# Side-chain swaps in a minibinder against a DUF6883 protein

The target is a DUF6883 domain-containing protein from Cytophagales. Its binding site combines a face of strands, neighboring helices and loops.

Target sequence: MHLPNFSNAYIDLKKLSEYCLNDDHPIGKYKARLFKSALNISKEHATILKNEILRKLPTSEAALGGKDHFGIRYSVNIKIVIFEKEAKVCTAWIIKEGESFPRLTSCYIKK

Starting minibinder, 71 residues: MSVREQYDQHRRKFRRIVRNRHSPSAGIDFFQLETQLESLQEAAEEQGAPERLKRMIAILLIMTLIMLVQQ

The two are predicted to dock like this:
Amino acid sequence: MHLPNFSNAYIDLKKLSEYCLNDDHPIGKYKARLFKSALNISKEHATILKNEILRKLPTSEAALGGKDHFGIRYSVNIKIVIFEKEAKVCTAWIIKEGESFPRLTSCYIKK
Amino acid sequence: MSVREQYDQHRRKFRRIVRNRHSPSAGIDFFQLETQLESLQEAAEEQGAPERLKRMIAILLIMTLIMLVQQ
């Protein structure tokens, strides 16, 4: 299956620049170190990562992660190439209660 | 379900996944838990949860991320 309504998928750029790619974030730094080592990207490359994730959604297989109090969750594993480096990026999405489009909740590099 | 009750559920889930951390599914399970904890952290901020509870959520999230990156 594909991510439902992937053409309207939303990525808050701050989720990437201030958390997932931010080596100074008290929680997100554990992810940021993997992104730096695998793809040589940091918080200043958030737009590049966002655009690559969105570009790959139409051709990427999605898995249903289940429903909870916040909505319906999905995961999409994406092969991403940036700066001639290749890595598997696991992305997690939610369609919130009362909304119809997926929002990125998290991503990380998987070995 | 309240923020505190959701935290208690997630803490139990964390312990269960750690107990089974050698399972092939452990990495996926930690990733799913991490995303649930991020949503709970957001809800705790929006609802003005007690500072102690917000710290407990952050600690559990850090522990979950450490386990995830070790998979």

The binder's second helix lay across the target's strands, reaching target F70 in a loop and Y19 and K31 in the helical region. Its third helix covered target I27, Y30, L34 and Y108. All structures here were modeled, and the effects on binding are estimates that no experiment has checked.

Each round modified the working design, the best so far, and its swaps were carried forward only where stated. Residues belong to the binder unless labeled as the target's.

## Round 1: Q41→N and L68→A

Together, Q41→N and L68→A underperformed in silico. Position 41 only grazed target I27 either way, while alanine gave up most of leucine's packing against target Y108. That loss was the likelier cause, though neither swap was tested alone.

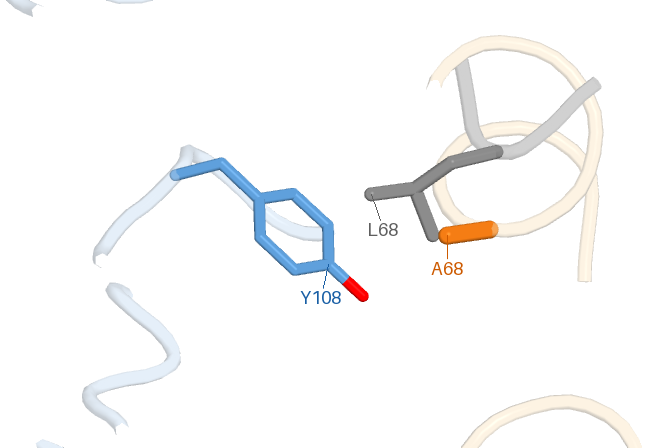
L68→A beside target Y108, with the old side chain gray, the new one orange and target residues blue. Each close-up shows one of several predicted models, with close polar atoms joined by dashes; some don't hold up in repeat predictions, and the text doesn't count them.

## Round 2: L65→K

L65→K was expected to hurt binding severely. Leucine had rested against target I27 and K31, and the variant could not be placed reliably on the target. A positive charge probably suited neither the greasy isoleucine nor the neighboring lysine.

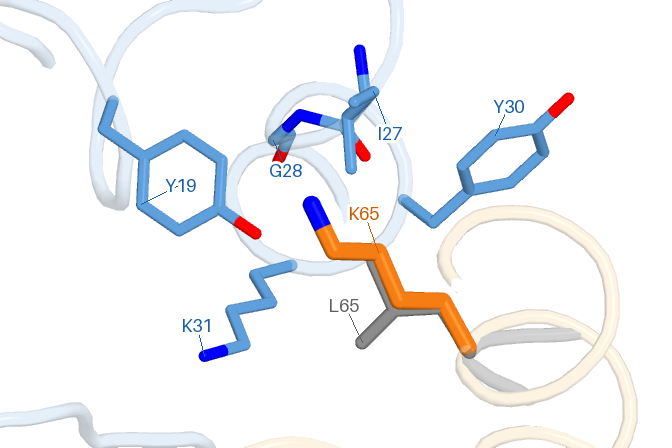
L65→K overlaid on the earlier pose, near target I27, Y30 and K31.

## Round 3: E38→K and L65→I

The pair E38→K and L65→I underperformed badly in silico, leaving no dependable model of the complex. E38 had formed a salt bridge with target K31 and hydrogen bonds with target Y19 and S106. Reversing its charge was plausibly more disruptive than reshaping the hydrophobic residue at 65.

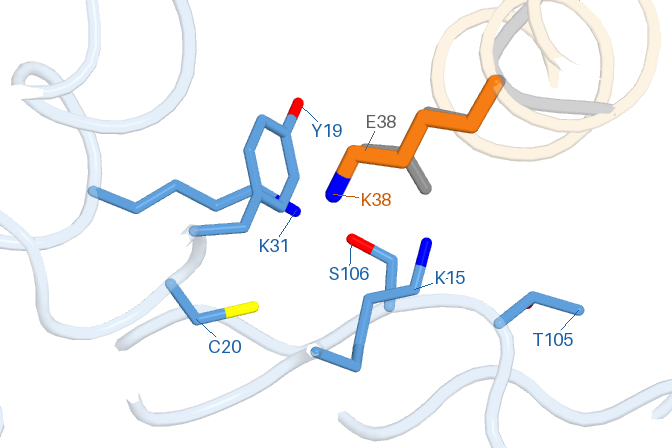
E38→K overlaid on the earlier pose, near target K15, Y19 and K31.

## Round 4: A58→M and L68→W

Combining A58→M with L68→W was expected to hurt greatly. A58 had skimmed target I27 and L68 had leaned on target Y108. With both enlarged, no convincing bound arrangement emerged, perhaps because the third helix was crowded away from the target.

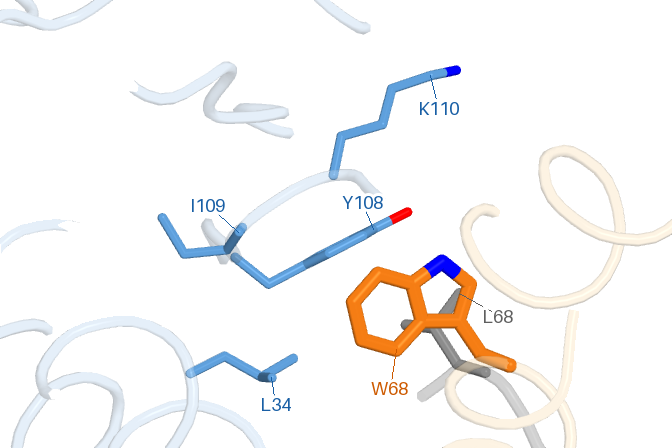
L68→W with target L34, Y108, I109 and K110.

## Round 5: L68→F

On its own, L68→F underperformed in silico. Phenylalanine still met target Y108, but F31, Q36 and V69 lost their respective packing against target S106, R73 and L34. The larger ring may have shifted how the binder sat.

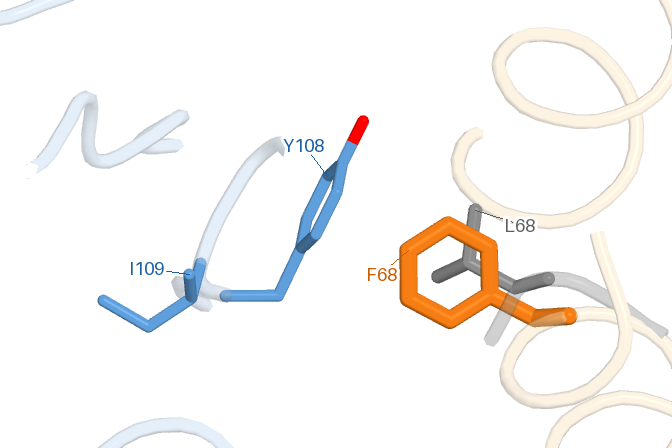
L68→F beside target Y108 and I109.

## Round 6: E38→H and L65→K

E38→H with L65→K fell far behind in silico. The binder had no reliable placement, so new contacts could not be read. Histidine could not replace glutamate's salt bridge to target K31, but L65→K had been very damaging alone, leaving histidine's own effect unknown.

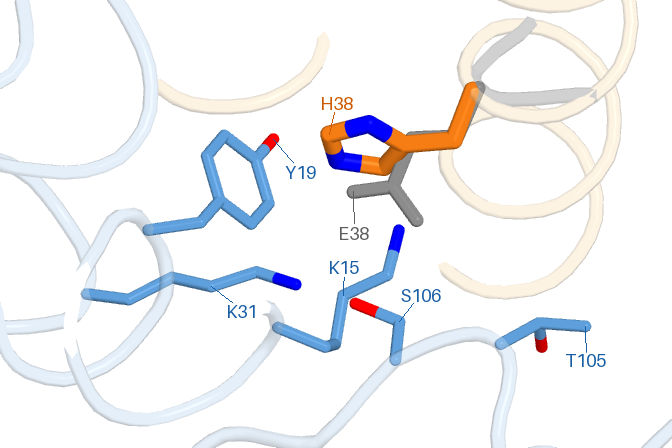
E38→H overlaid on the earlier pose, near target K15, Y19 and K31.

## Round 7: F31→I and E34→K

Swapping F31→I and E34→K together was expected to hurt severely. F31 had covered target C90 through A92 and S106 through Y108, while E34 had paired with target K31. The variant's position was uncertain, and lost aromatic packing, charge repulsion or both could have been responsible.

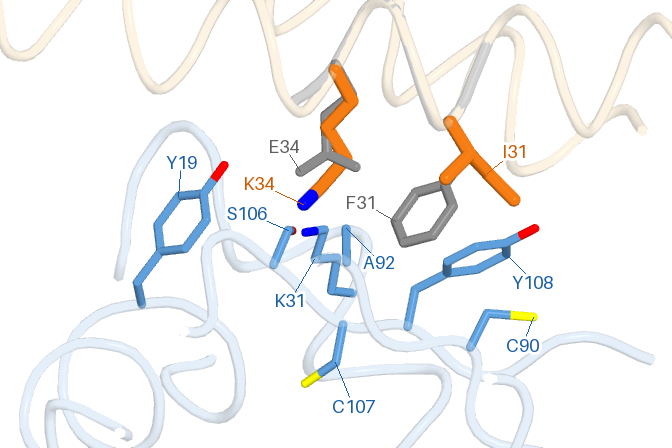
F31→I and E34→K overlaid on the earlier pose, near target K31, C90, A92 and Y108.

## Round 8: M1→S

M1→S made no appreciable difference in silico. Methionine had touched target H69, whereas serine found no steady partner, and Q36 slipped off target R73. The contact at the binder's tip apparently mattered little.

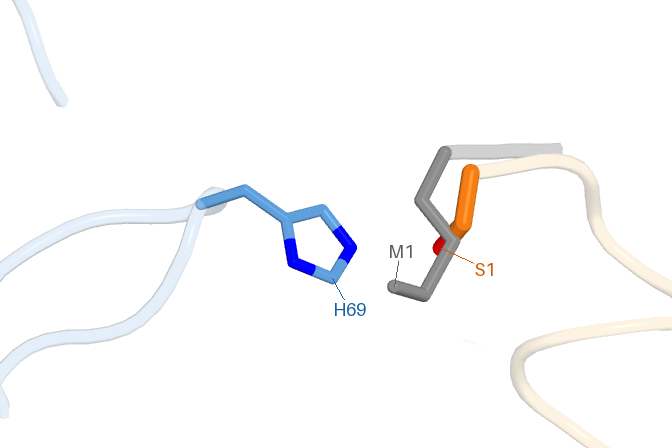
M1→S near target H69.

## Round 9: Q6→L and Q32→Y

Together, Q6→L and Q32→Y outperformed the working design in silico, and both were kept. Each glutamine had hardly reached the target. L6, on the first helix, now nestled against target H69 and F70. Y32, on the second, lay over target G65, R73 and S75, hydrogen bonding to that serine's side chain and backbone.

Nearby, Q36 gained a hydrogen bond to target D68, and E38 traded its bond to target S106 for a salt bridge with target K15. Both swaps covered underused surface, so either could have supplied the gain.

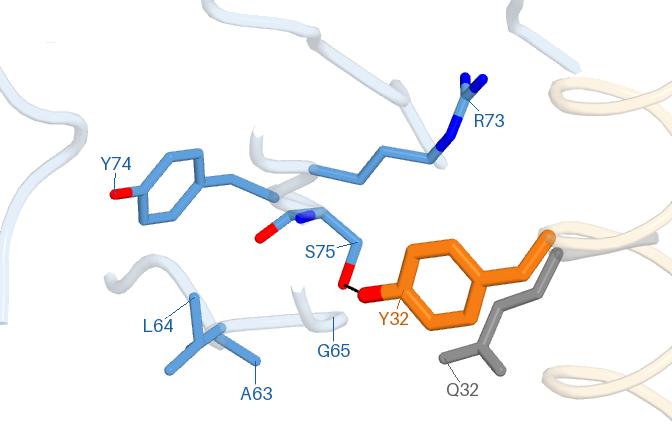
Q32→Y among target A63, G65, R73 and S75.

## Round 10: F31→M

F31→M was expected to hurt. Methionine retained contact with target C90, T91, A92 and Y108 but missed target S106 and C107. A broad, rigid ring seemed to fit these strands better than a flexible chain.

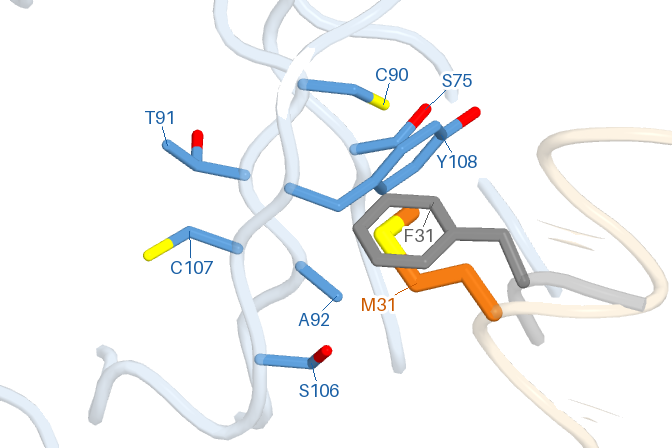
F31→M against target C90, A92, S106, C107 and Y108.

## Round 11: T35→S

T35→S was expected to help and joined the working design. Serine preserved threonine's hydrogen bond to target R73 and replaced its packing against target T105 with a hydrogen bond. Losing the methyl group may have let the hydroxyl turn more favorably. Y32 also bonded to the backbone of target A63 and E42 paired with target K15, although F31 lost touch with target S106 and C107.

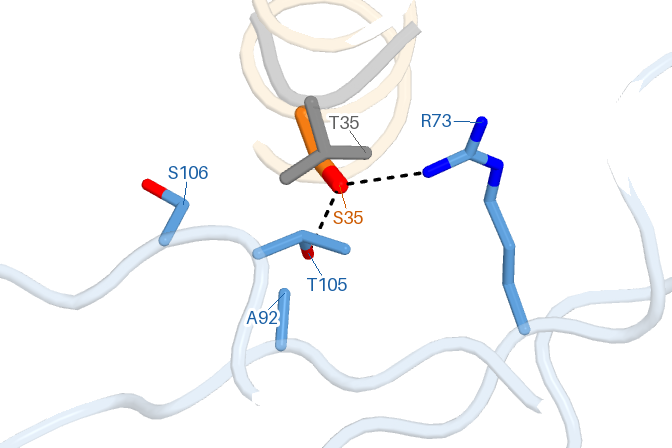
T35→S with target R73, A92, T105 and S106.

## Round 12: L6→Q and S39→D

The combination of L6→Q and S39→D underperformed by a wide margin in silico. Aspartate turned serine's hydrogen bond to target R73 into a salt bridge, but packing against target F70 faded at positions 6, 39 and 43. The new charge pair apparently could not compensate for uncovering that ring, though the blame could not be divided between the swaps.

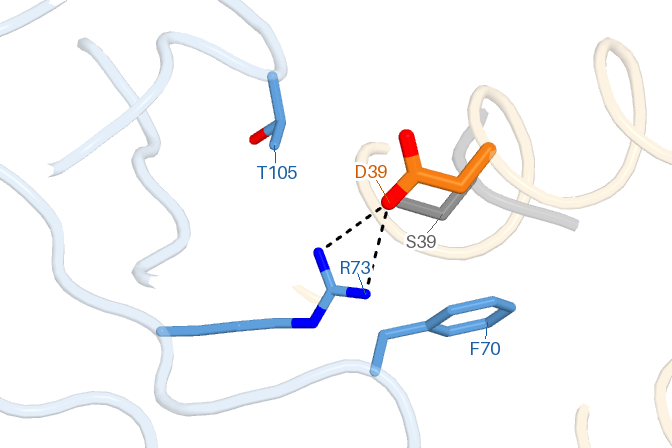
S39→D near target F70, R73 and T105.

## Round 13: E38→L

E38→L strongly outperformed the working design in silico and was adopted. Leucine stayed against target Y19 while surrendering a hydrogen bond to it and salt bridges to target K15 and K31. E34 took up hydrogen bonding to target Y19, F31 regained target S106 and C107, and I62 left target Y30.

Burying a carboxylate means stripping away water, a cost that salt bridges do not always repay. Leucine probably covered the tyrosine without that penalty.

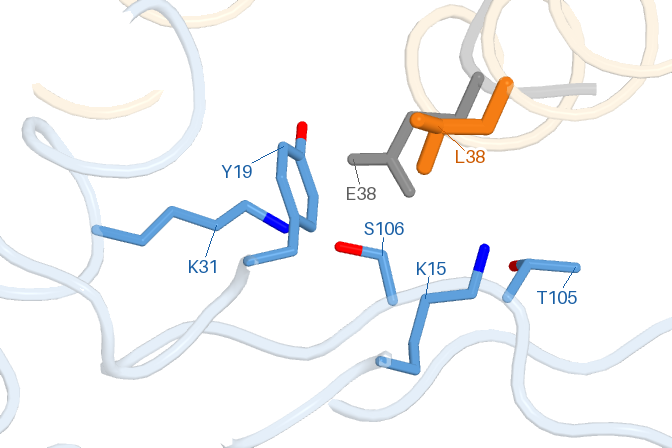
E38→L among target K15, Y19 and K31.

## Round 14: L40→K

In silico, L40→K underperformed. Both side chains lay against target F70, so the contacts did not explain the drop. A charge may simply have been less welcome beside this hydrophobic patch.

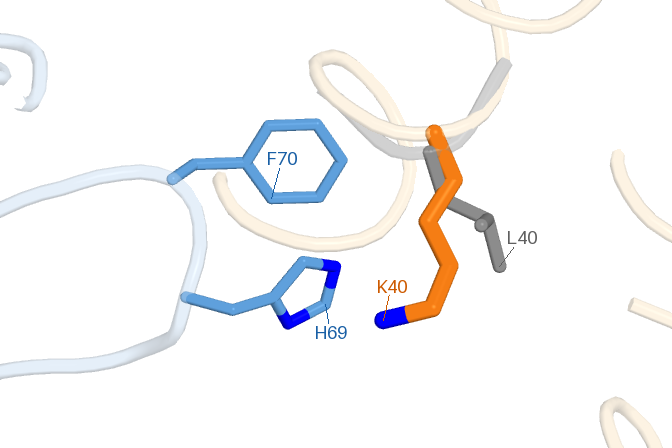
L40→K beside target H69 and F70.

## Round 15: L38→V and V69→K

L38→V plus V69→K came out about level in silico. The shorter valine only brushed target K15, Y19 and T105, and K69 abandoned the contact with target L34. E34 gained packing against target S106 while I66 lost target Y30. Why the thinner interface was tolerated remained unclear.

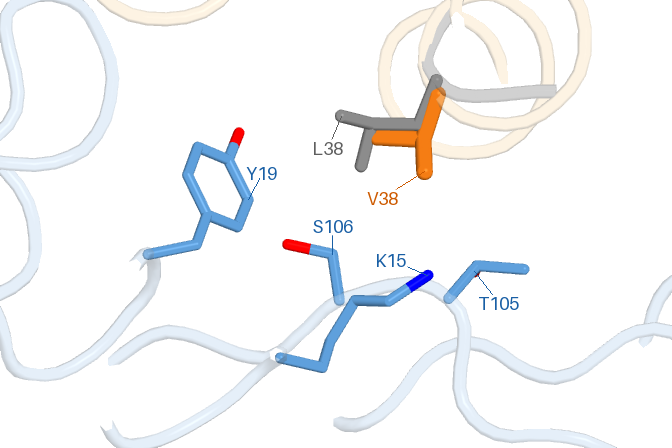
L38→V with target K15, Y19, T105 and S106.

## Round 16: I62→M and L65→V

Pairing I62→M with L65→V was expected to help, and both entered the working design. Their partners were unchanged: target I27 for position 62, and target I27 and K31 for position 65. A longer, flexible chain beside a shorter one may have improved the fit, but the contacts offered no clear explanation.

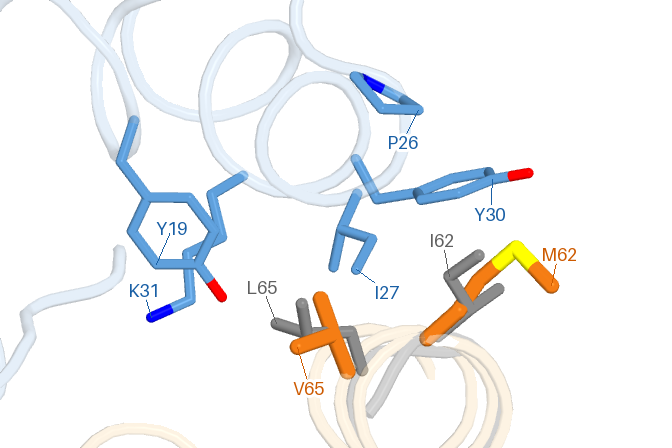
I62→M and L65→V near target I27, Y30 and K31.

## Round 17: Q36→R

Q36→R left predicted binding essentially unchanged. Arginine formed a salt bridge with target D68 where glutamine had made a hydrogen bond, but it also brought positive charge close to target R73. Attraction and repulsion may have canceled.

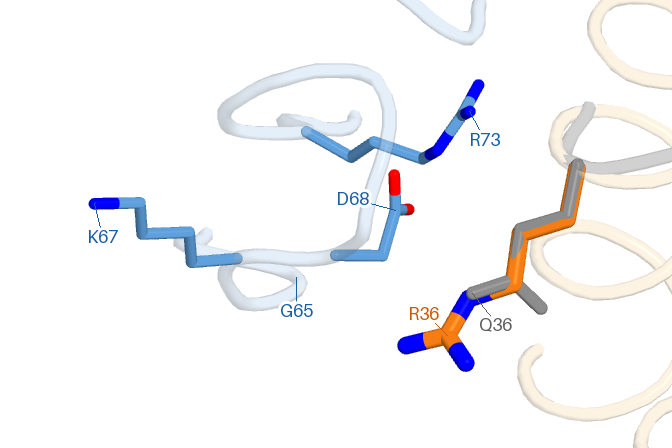
Q36→R near target D68 and R73.

## Round 18: L38→V and L68→A

With L38→V and L68→A, the variant underperformed in silico. V38 no longer rested on target Y19, and A68 lost target Y108. Because L38→V had been tolerated in another pairing and both variants containing L68→A fell behind, suspicion leaned toward the alanine.

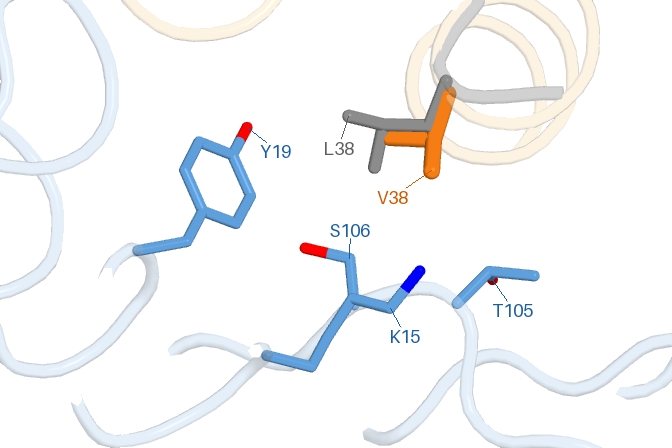
L38→V beside target K15, Y19 and T105.

## The resulting design

The best design was the one from round 16, carrying Q6→L, Q32→Y, T35→S, E38→L, I62→M and L65→V. It far outperformed the start in silico, and its interface was predicted with confidence.

Final sequence: MSVRELYDQHRRKFRRIVRNRHSPSAGIDFFYLESQLLSLQEAAEEQGAPERLKRMIAILLMMTVIMLVQQ

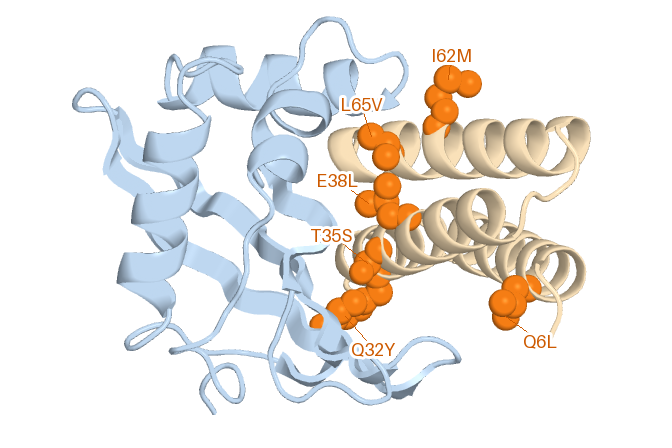
The whole final complex, with the target pale blue, the binder pale orange and side chains that differ from the start as orange spheres.

## What this target wants from a binder

On the target's strands, the predictions favored aromatic coverage supported by hydrogen bonds: phenylalanine at 31, tyrosine at 32 (introduced together with L6), and a small hydroxyl at 35 for target R73 and T105. Against target Y19 they preferred leucine at 38 to glutamate, with neighboring E34 supplying the charge partner for target K31.

Around target F70, the favored designs had leucines at 6 and 40 and a small, neutral serine at 39. On the third helix they had hydrophobic residues at 62 and 65 against target I27, and a medium-sized leucine at 68 against target Y108. Positions 1, 36 and possibly 69 were more forgiving.

The models argued against lysine at 40 or 65, methionine at 31 and phenylalanine at 68. On the less direct evidence of paired swaps, they also discouraged lysine at 34 or 38, aspartate at 39, and alanine or tryptophan at 68.